Q: What surface does this antibody Fv cover on its target, a eukaryotic DUF4145 domain-containing protein?

Target: MGQGSSKYAHASNDYELVIKCSKELEFILEHDFSATGRGLHEKISSATNLPPELARQMRYLATIRNKLIHERGFDAIPDRANFIAKFEQSAKELETIVKARRGPSGDGACIIM

Starting design: VH: QVQLQESGPGLVKPSETLSLTCTVSGFSVSTAIIHWVRQAPGKGLEWLGVIYKGGATTYNTPFTSRLTISVDTSKNQFSLKLSSVTAADTAVYYCARDNDLYFDHWGQGTLVTVSS VL: EIVLTQSPDFQSVTPKEKVTITCRASQSVSVVLHWYQQKPDQSPKLLIKHATTLQSGIPSRFSGSGSGTDFTLTINSLEAEDAATYYCQQGLTTPTTFGQGTKLEIK

In silico complex, binder last:
Amino acid sequence: MGQGSSKYAHASNDYELVIKCSKELEFILEHDFSATGRGLHEKISSATNLPPELARQMRYLATIRNKLIHERGFDAIPDRANFIAKFEQSAKELETIVKARRGPSGDGACIIM
Amino acid sequence: QVQLQESGPGLVKPSETLSLTCTVSGFSVSTAIIHWVRQAPGKGLEWLGVIYKGGATTYNTPFTSRLTISVDTSKNQFSLKLSSVTAADTAVYYCARDNDLYFDHWGQGTLVTVSS
Amino acid sequence: EIVLTQSPDFQSVTPKEKVTITCRASQSVSVVLHWYQQKPDQSPKLLIKHATTLQSGIPSRFSGSGSGTDFTLTINSLEAEDAATYYCQQGLTTPTTFGQGTKLEIK
Repeated sequence: MGQGSSKYAHASNDYELVIKCSKELEFILEHDFSATGRGLHEKISSATNLPPELARQMRYLATIRNKLIHERGFDAIPDRANFIAKFEQSAKELETIVKARRGPSGDGACIIM
Repeated sequence: QVQLQESGPGLVKPSETLSLTCTVSGFSVSTAIIHWVRQAPGKGLEWLGVIYKGGATTYNTPFTSRLTISVDTSKNQFSLKLSSVTAADTAVYYCARDNDLYFDHWGQGTLVTVSS
Repeated sequence: EIVLTQSPDFQSVTPKEKVTITCRASQSVSVVLHWYQQKPDQSPKLLIKHATTLQSGIPSRFSGSGSGTDFTLTINSLEAEDAATYYCQQGLTTPTTFGQGTKLEIK
């Protein structure tokens, strides 16, 4: 059932949501874009050949995560649906880039989901 | 100590190319994101464009045909060139560092006057 | 392009009073809205980042609130040194845009 619902929409609270989103993006950036650093913002900054507007969108996601973790009184994502949409768009765009780097030969990555 | 400083000629003739540099220190040029913003005398702030890590650029729509932003990592310098200038390009020009989608440091600005 | 409209354009204020400046975005910028202070012949200085976070070194009389399309900068007991022009800026999408500015003067 992918009809407007995603596994990220079912996170029990916004803290869980941002942690899951950050882990997913950090993994992709680290493994496929040579990113380094301790968190999502640093990994976005260090990623190689990352399209600039995609990077800007992901920095917004990192900002929301950082405010939830560090800012007193900031306890919820102000626009949760938009956050999820931008995260999913970012992940999809990253995966598209990764697939394009592997070429059209059909011997691309084995997706184990 | 983060510092940015713009430099260039104060006066440019119409139809010529405005050329500025932004010399930076206190942070890694290779990972920096630098924006250019200008301000006509007595007016508000106008964003011109950005250069990202690796040299990719995005320009504000009115300037796409006239603006070039570049970096020279060996000199710790960012550059702006704006071609075919008119009196409307008279402004104070700033470079600013992007940190997490806001500008945490700005240069002092340099006034460029376009006049014959 | 996201248009930011500030209100008021100009305000003359007595010291010690509370000042409120608003910024309205033409579409949601979430919390990616920042406030800058610019004094005559100076470059802008960051006051508030991401709608509500006070920049290091900025006096606590400054505060920010809002999300989405409606944002407010508050100065809670204006001091003479706060005479300046104030700008909001959205950083969510390019082109990054600024409000038209709000000039504060001290009576």

A: The modelled site is mostly helical, including H41 and a face running from P52 to K67, with loop residues such as E71 and F74 alongside. All structures and binding effects here are computed rather than measured. Binder residues are labelled heavy or light, and the rest are the target's. Numbering is sequential along each chain.

Q: For the first step, suppose I claim that heavy D98E, in CDR-H3, makes a better binder than the start. Do you agree?

A: Yes, it is predicted to bind far better. The start has no reliably placed complex, whereas the glutamate forms a salt bridge with R56. Its extra methylene may bring the same negative charge within reach of the arginine. This variant becomes the running best.

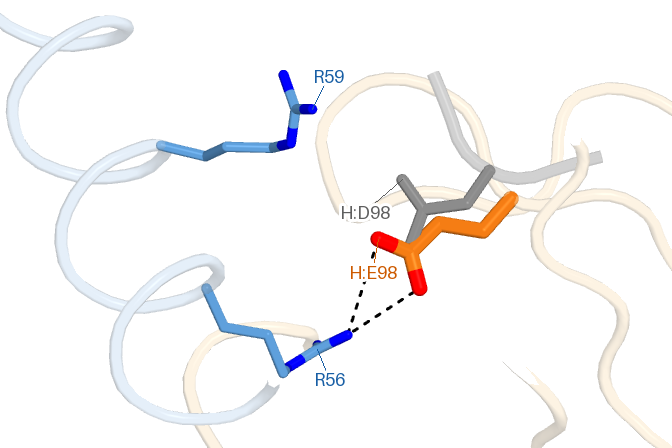
Heavy D98E with the old side chain in gray, the new one in orange, and target R56 and R59 in blue. Dashes in these pictures mark polar contacts in a single prediction; the text follows the consensus of the predictions, so the two can differ.

Q: Would light S30D, in CDR-L1, bind any differently from the running best?

A: No, predicted binding is essentially the same. Serine rests against Y60, and aspartate keeps that contact while adding a hydrogen bond to it. The cost of taking a charge partly out of water may offset the bond. Serine stays.

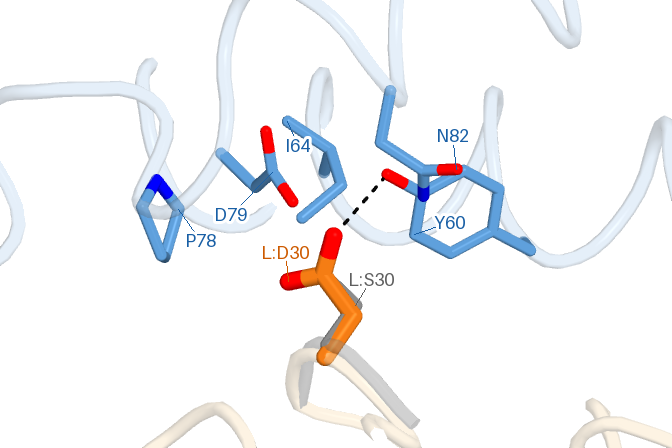
Light S30D with target Y60, I64, P78, D79 and N82.

Q: So if I introduce light S28D in the same loop, does binding go down?

A: Yes, it is expected to drop. Serine only grazes D79, and aspartate puts a second negative charge close to it. Repulsion plausibly contributes, and the mutation is left out.

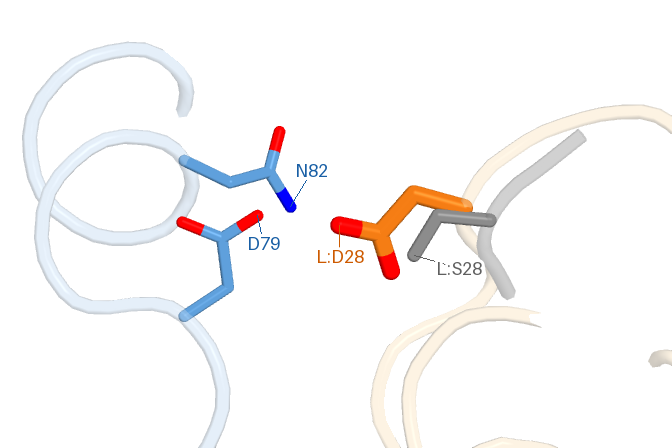
Light S28D with target D79 and N82.

Q: Does light S28H do anything to binding?

A: Yes, it weakens predicted binding, even though histidine lies against D79 and hydrogen bonds to it. Repulsion between acids cannot explain both replacements. Perhaps this position prefers a small side chain, like the serine that stays.

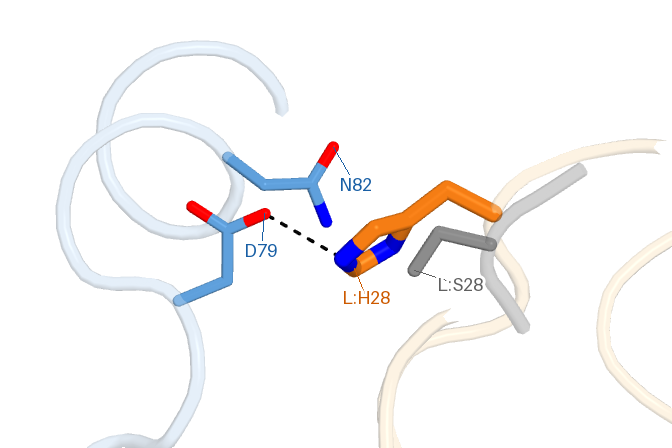
Light S28H with target D79 and N82.

Q: Is heavy D100E, in CDR-H3, something I'd regret ordering?

A: No, computed binding improves greatly. Aspartate only brushes H41 and R59, while glutamate settles against H41. The longer side chain seems to span a gap while keeping its charge. It joins heavy D98E in the running best.

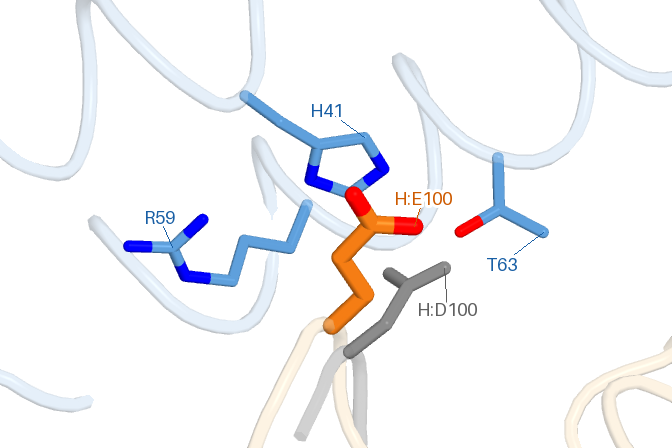
Heavy D100E with target H41, R59 and T63.

Q: Characterise the binding outcome of heavy L101S, next door.

A: Predicted binding is severely impaired. Leucine nestles against R56, R59 and Y60, but with serine the complex can no longer be placed with confidence. Arginine stems and a tyrosine ring offer a nonpolar surface that a small, polar residue probably cannot cover. Leucine stays.

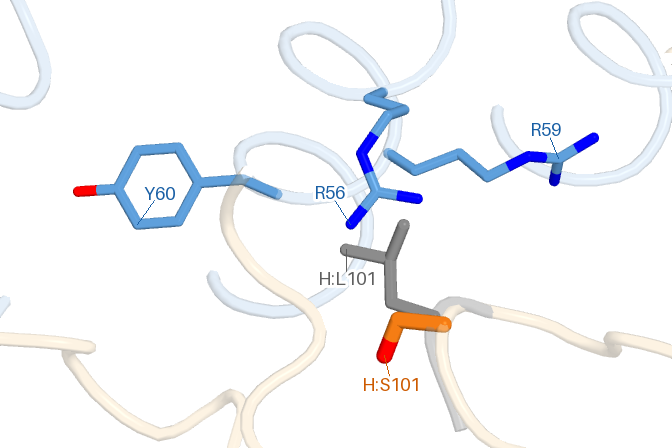
Heavy L101S with target R56, R59 and Y60.

Q: My next claim is that heavy E100Y beats the running best. Agree or disagree?

A: Disagree; it is predicted to bind worse. Tyrosine keeps glutamate's contact with H41 and also reaches R59. Losing the negative charge near a basic patch may outweigh that extra contact, and glutamate is retained.

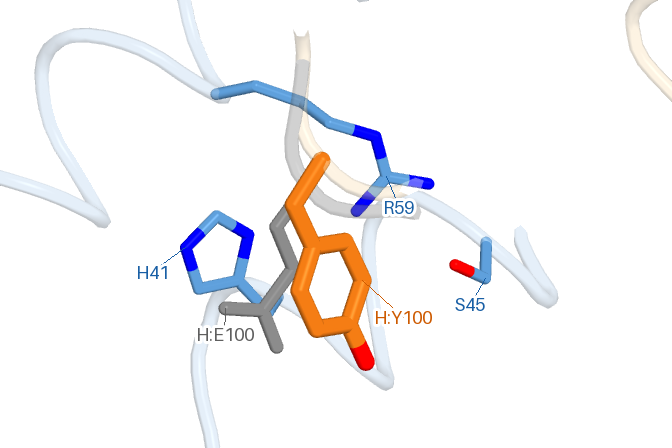
Heavy E100Y with target H41, S45 and R59.

Q: Would light G91D, in CDR-L3, change how well the target is bound?

A: No, modelled binding is about equal. Glycine hydrogen bonds to R56 through its backbone, and aspartate keeps that bond and adds a salt bridge. R56 already pairs with heavy E98, so a second acid may offer little. The running best keeps glycine.

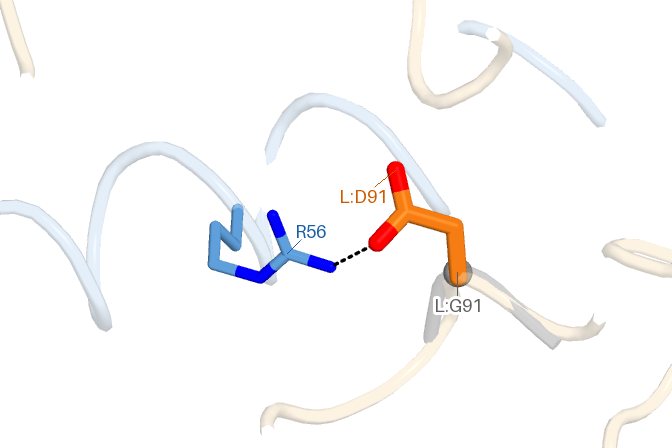
Light G91D with target R56.

Q: If I put light L92E into that loop, does binding fall?

A: Yes, it is predicted to fall sharply. Leucine lies against Y60, whereas glutamate forms a salt bridge with K86 instead. Elsewhere, light T53 gains a hydrogen bond to K67, and light V31 loses contact with I64. The new polar links apparently cannot replace the nonpolar packing, so leucine remains.

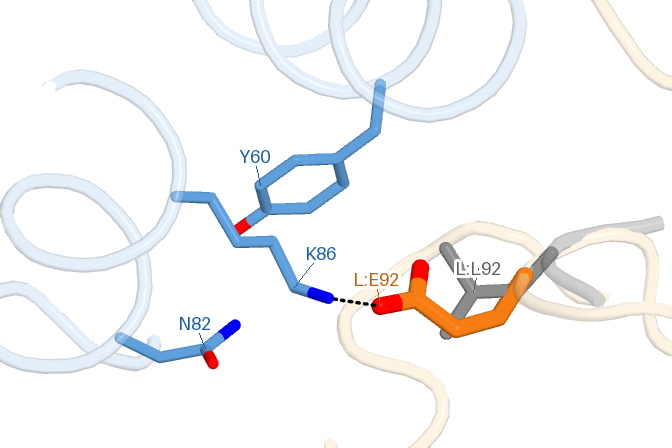
Light L92E with target Y60, N82 and K86.

Q: Does heavy Y52Q, in CDR-H2, affect binding at all?

A: Yes, it weakens computed binding. Both residues touch P52, and heavy A56 now does too, so the contacts alone don't explain the loss. An aromatic ring may suit proline better than a flexible amide does. Tyrosine is kept.

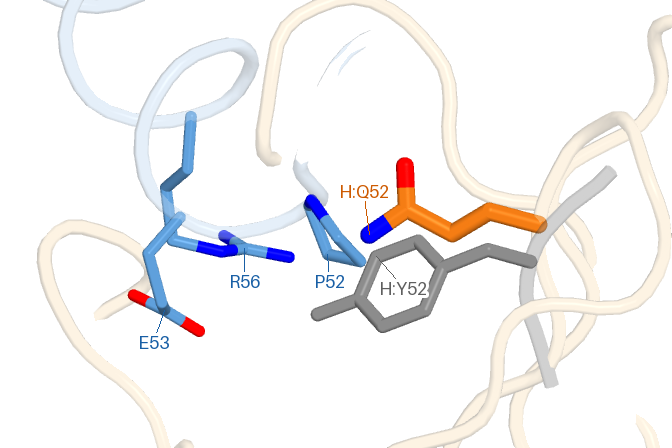
Heavy Y52Q with target P52, E53 and R56.

Q: Would I regret ordering light T52W, in CDR-L2?

A: Probably, since predicted binding gets worse. Threonine hydrogen bonds to K67 and E71. Tryptophan trades those bonds for contact with G73 and F74, and light V31 comes away from I64. This spot appears to favor a compact hydroxyl over a bulky ring, and threonine stays.

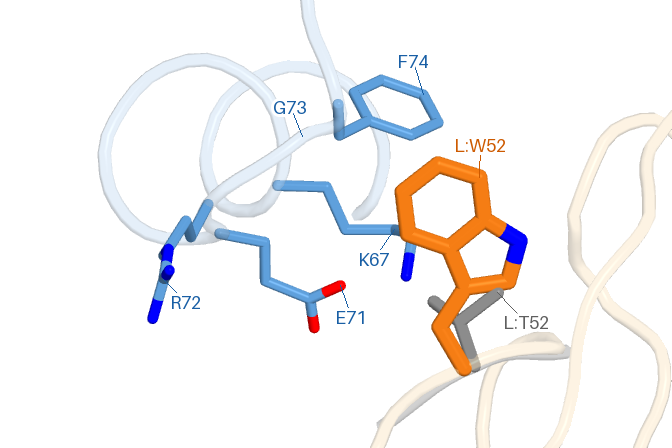
Light T52W with target K67, E71, R72, G73 and F74.

Q: How would you characterise heavy L101F, back in CDR-H3?

A: It impairs modelled binding, although phenylalanine meets R56, R59 and Y60 as leucine does. Heavy Y52 gains hydrogen bonds to E53 and R56, and heavy A56 reaches P52. However, heavy K53 loses its hydrogen bond to the A47 backbone, heavy E100 leaves H41, and light V31 leaves I64. The larger ring may shift how the whole Fv sits. Leucine is retained.

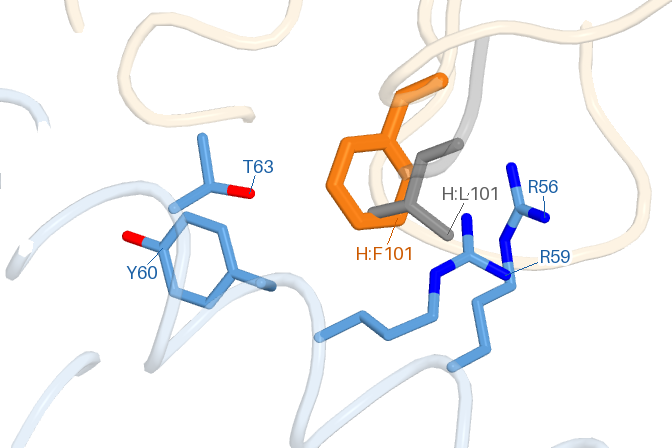
Heavy L101F with target R56, R59, Y60 and T63.

Q: Say I claim that light V32A, in CDR-L1, improves on the running best. Do you agree?

A: No, it is predicted to bind far worse and is not kept. Valine skims Y60, while alanine has no lasting contact with the target. Elsewhere, light S30 and light T53 gain hydrogen bonds to Y60 and K67 respectively, and light T94 meets E53. These contacts hardly explain so large a loss, though alanine may leave a cavity.

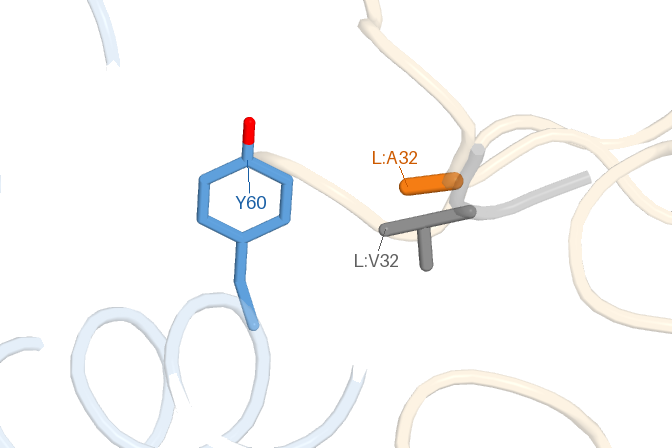
Light V32A with target Y60.

Q: Would light V32I bind any differently from the running best?

A: Yes, it is expected to bind more strongly. Where valine scarcely reaches Y60, isoleucine fits against both Y60 and T63. The order of alanine, valine and isoleucine suggests a space that rewards nonpolar filling. This step gives a new running best.

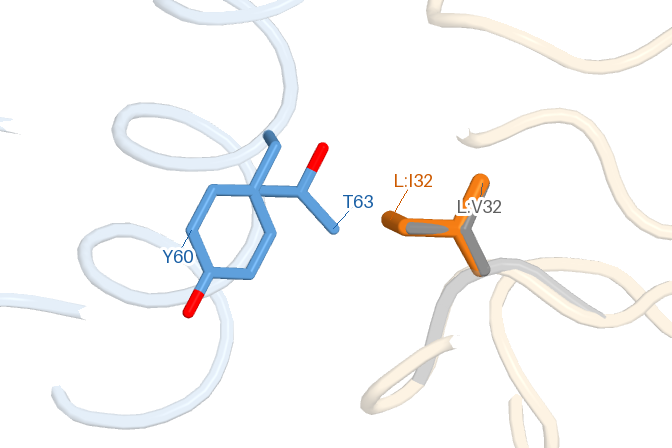
Light V32I with target Y60 and T63.

Q: So if I introduce heavy E100Y with light I32 in place, does binding go down?

A: Yes, predicted binding drops here too. Tyrosine again touches H41 and R59, where glutamate rests on H41. The repeat supports the inference that charge matters more than added contact here, and glutamate stays.

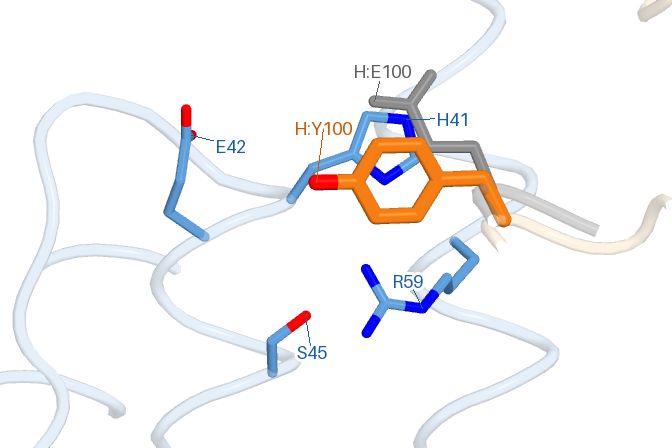
Heavy E100Y with target H41, E42, S45 and R59.

Q: Which design is best overall?

A: The one carrying heavy D98E, heavy D100E and light V32I. It has a confidently modelled interface and is predicted to bind far better than the start.

Its sequence: VH: QVQLQESGPGLVKPSETLSLTCTVSGFSVSTAIIHWVRQAPGKGLEWLGVIYKGGATTYNTPFTSRLTISVDTSKNQFSLKLSSVTAADTAVYYCARENELYFDHWGQGTLVTVSS VL: EIVLTQSPDFQSVTPKEKVTITCRASQSVSVILHWYQQKPDQSPKLLIKHATTLQSGIPSRFSGSGSGTDFTLTINSLEAEDAATYYCQQGLTTPTTFGQGTKLEIK

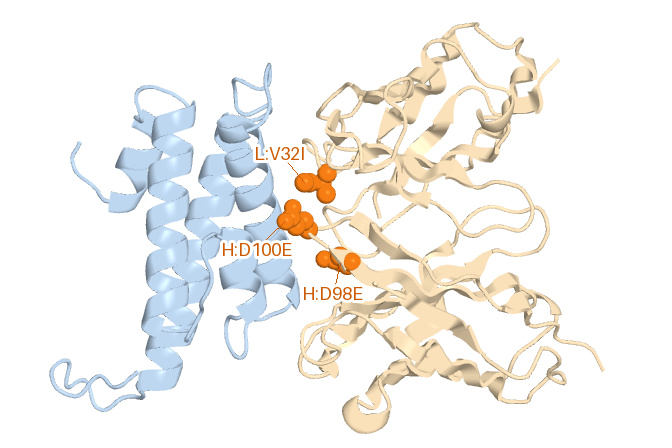
The final complex, with the target in pale blue, the binder in pale orange, and side chains that differ from the start as orange spheres.

Q: What does this target want from a binder?

A: The predictions favor acids with enough reach in CDR-H3: heavy E98 pairing with R56, and heavy E100 against H41. Around Y60 they favor well-fitted aliphatic side chains, namely heavy L101, light L92 and light I32. Farther out, they prefer aromatic heavy Y52 on P52, the hydroxyl of light T52 at K67 and E71, and small light S28 near D79.

They argue most strongly against shrinking the nonpolar residues around Y60 or making them polar. They also disfavor the aromatic replacements at heavy 100, heavy 101 and light 52. An added hydrogen bond or salt bridge does not by itself promise better predicted binding, especially when it costs existing packing.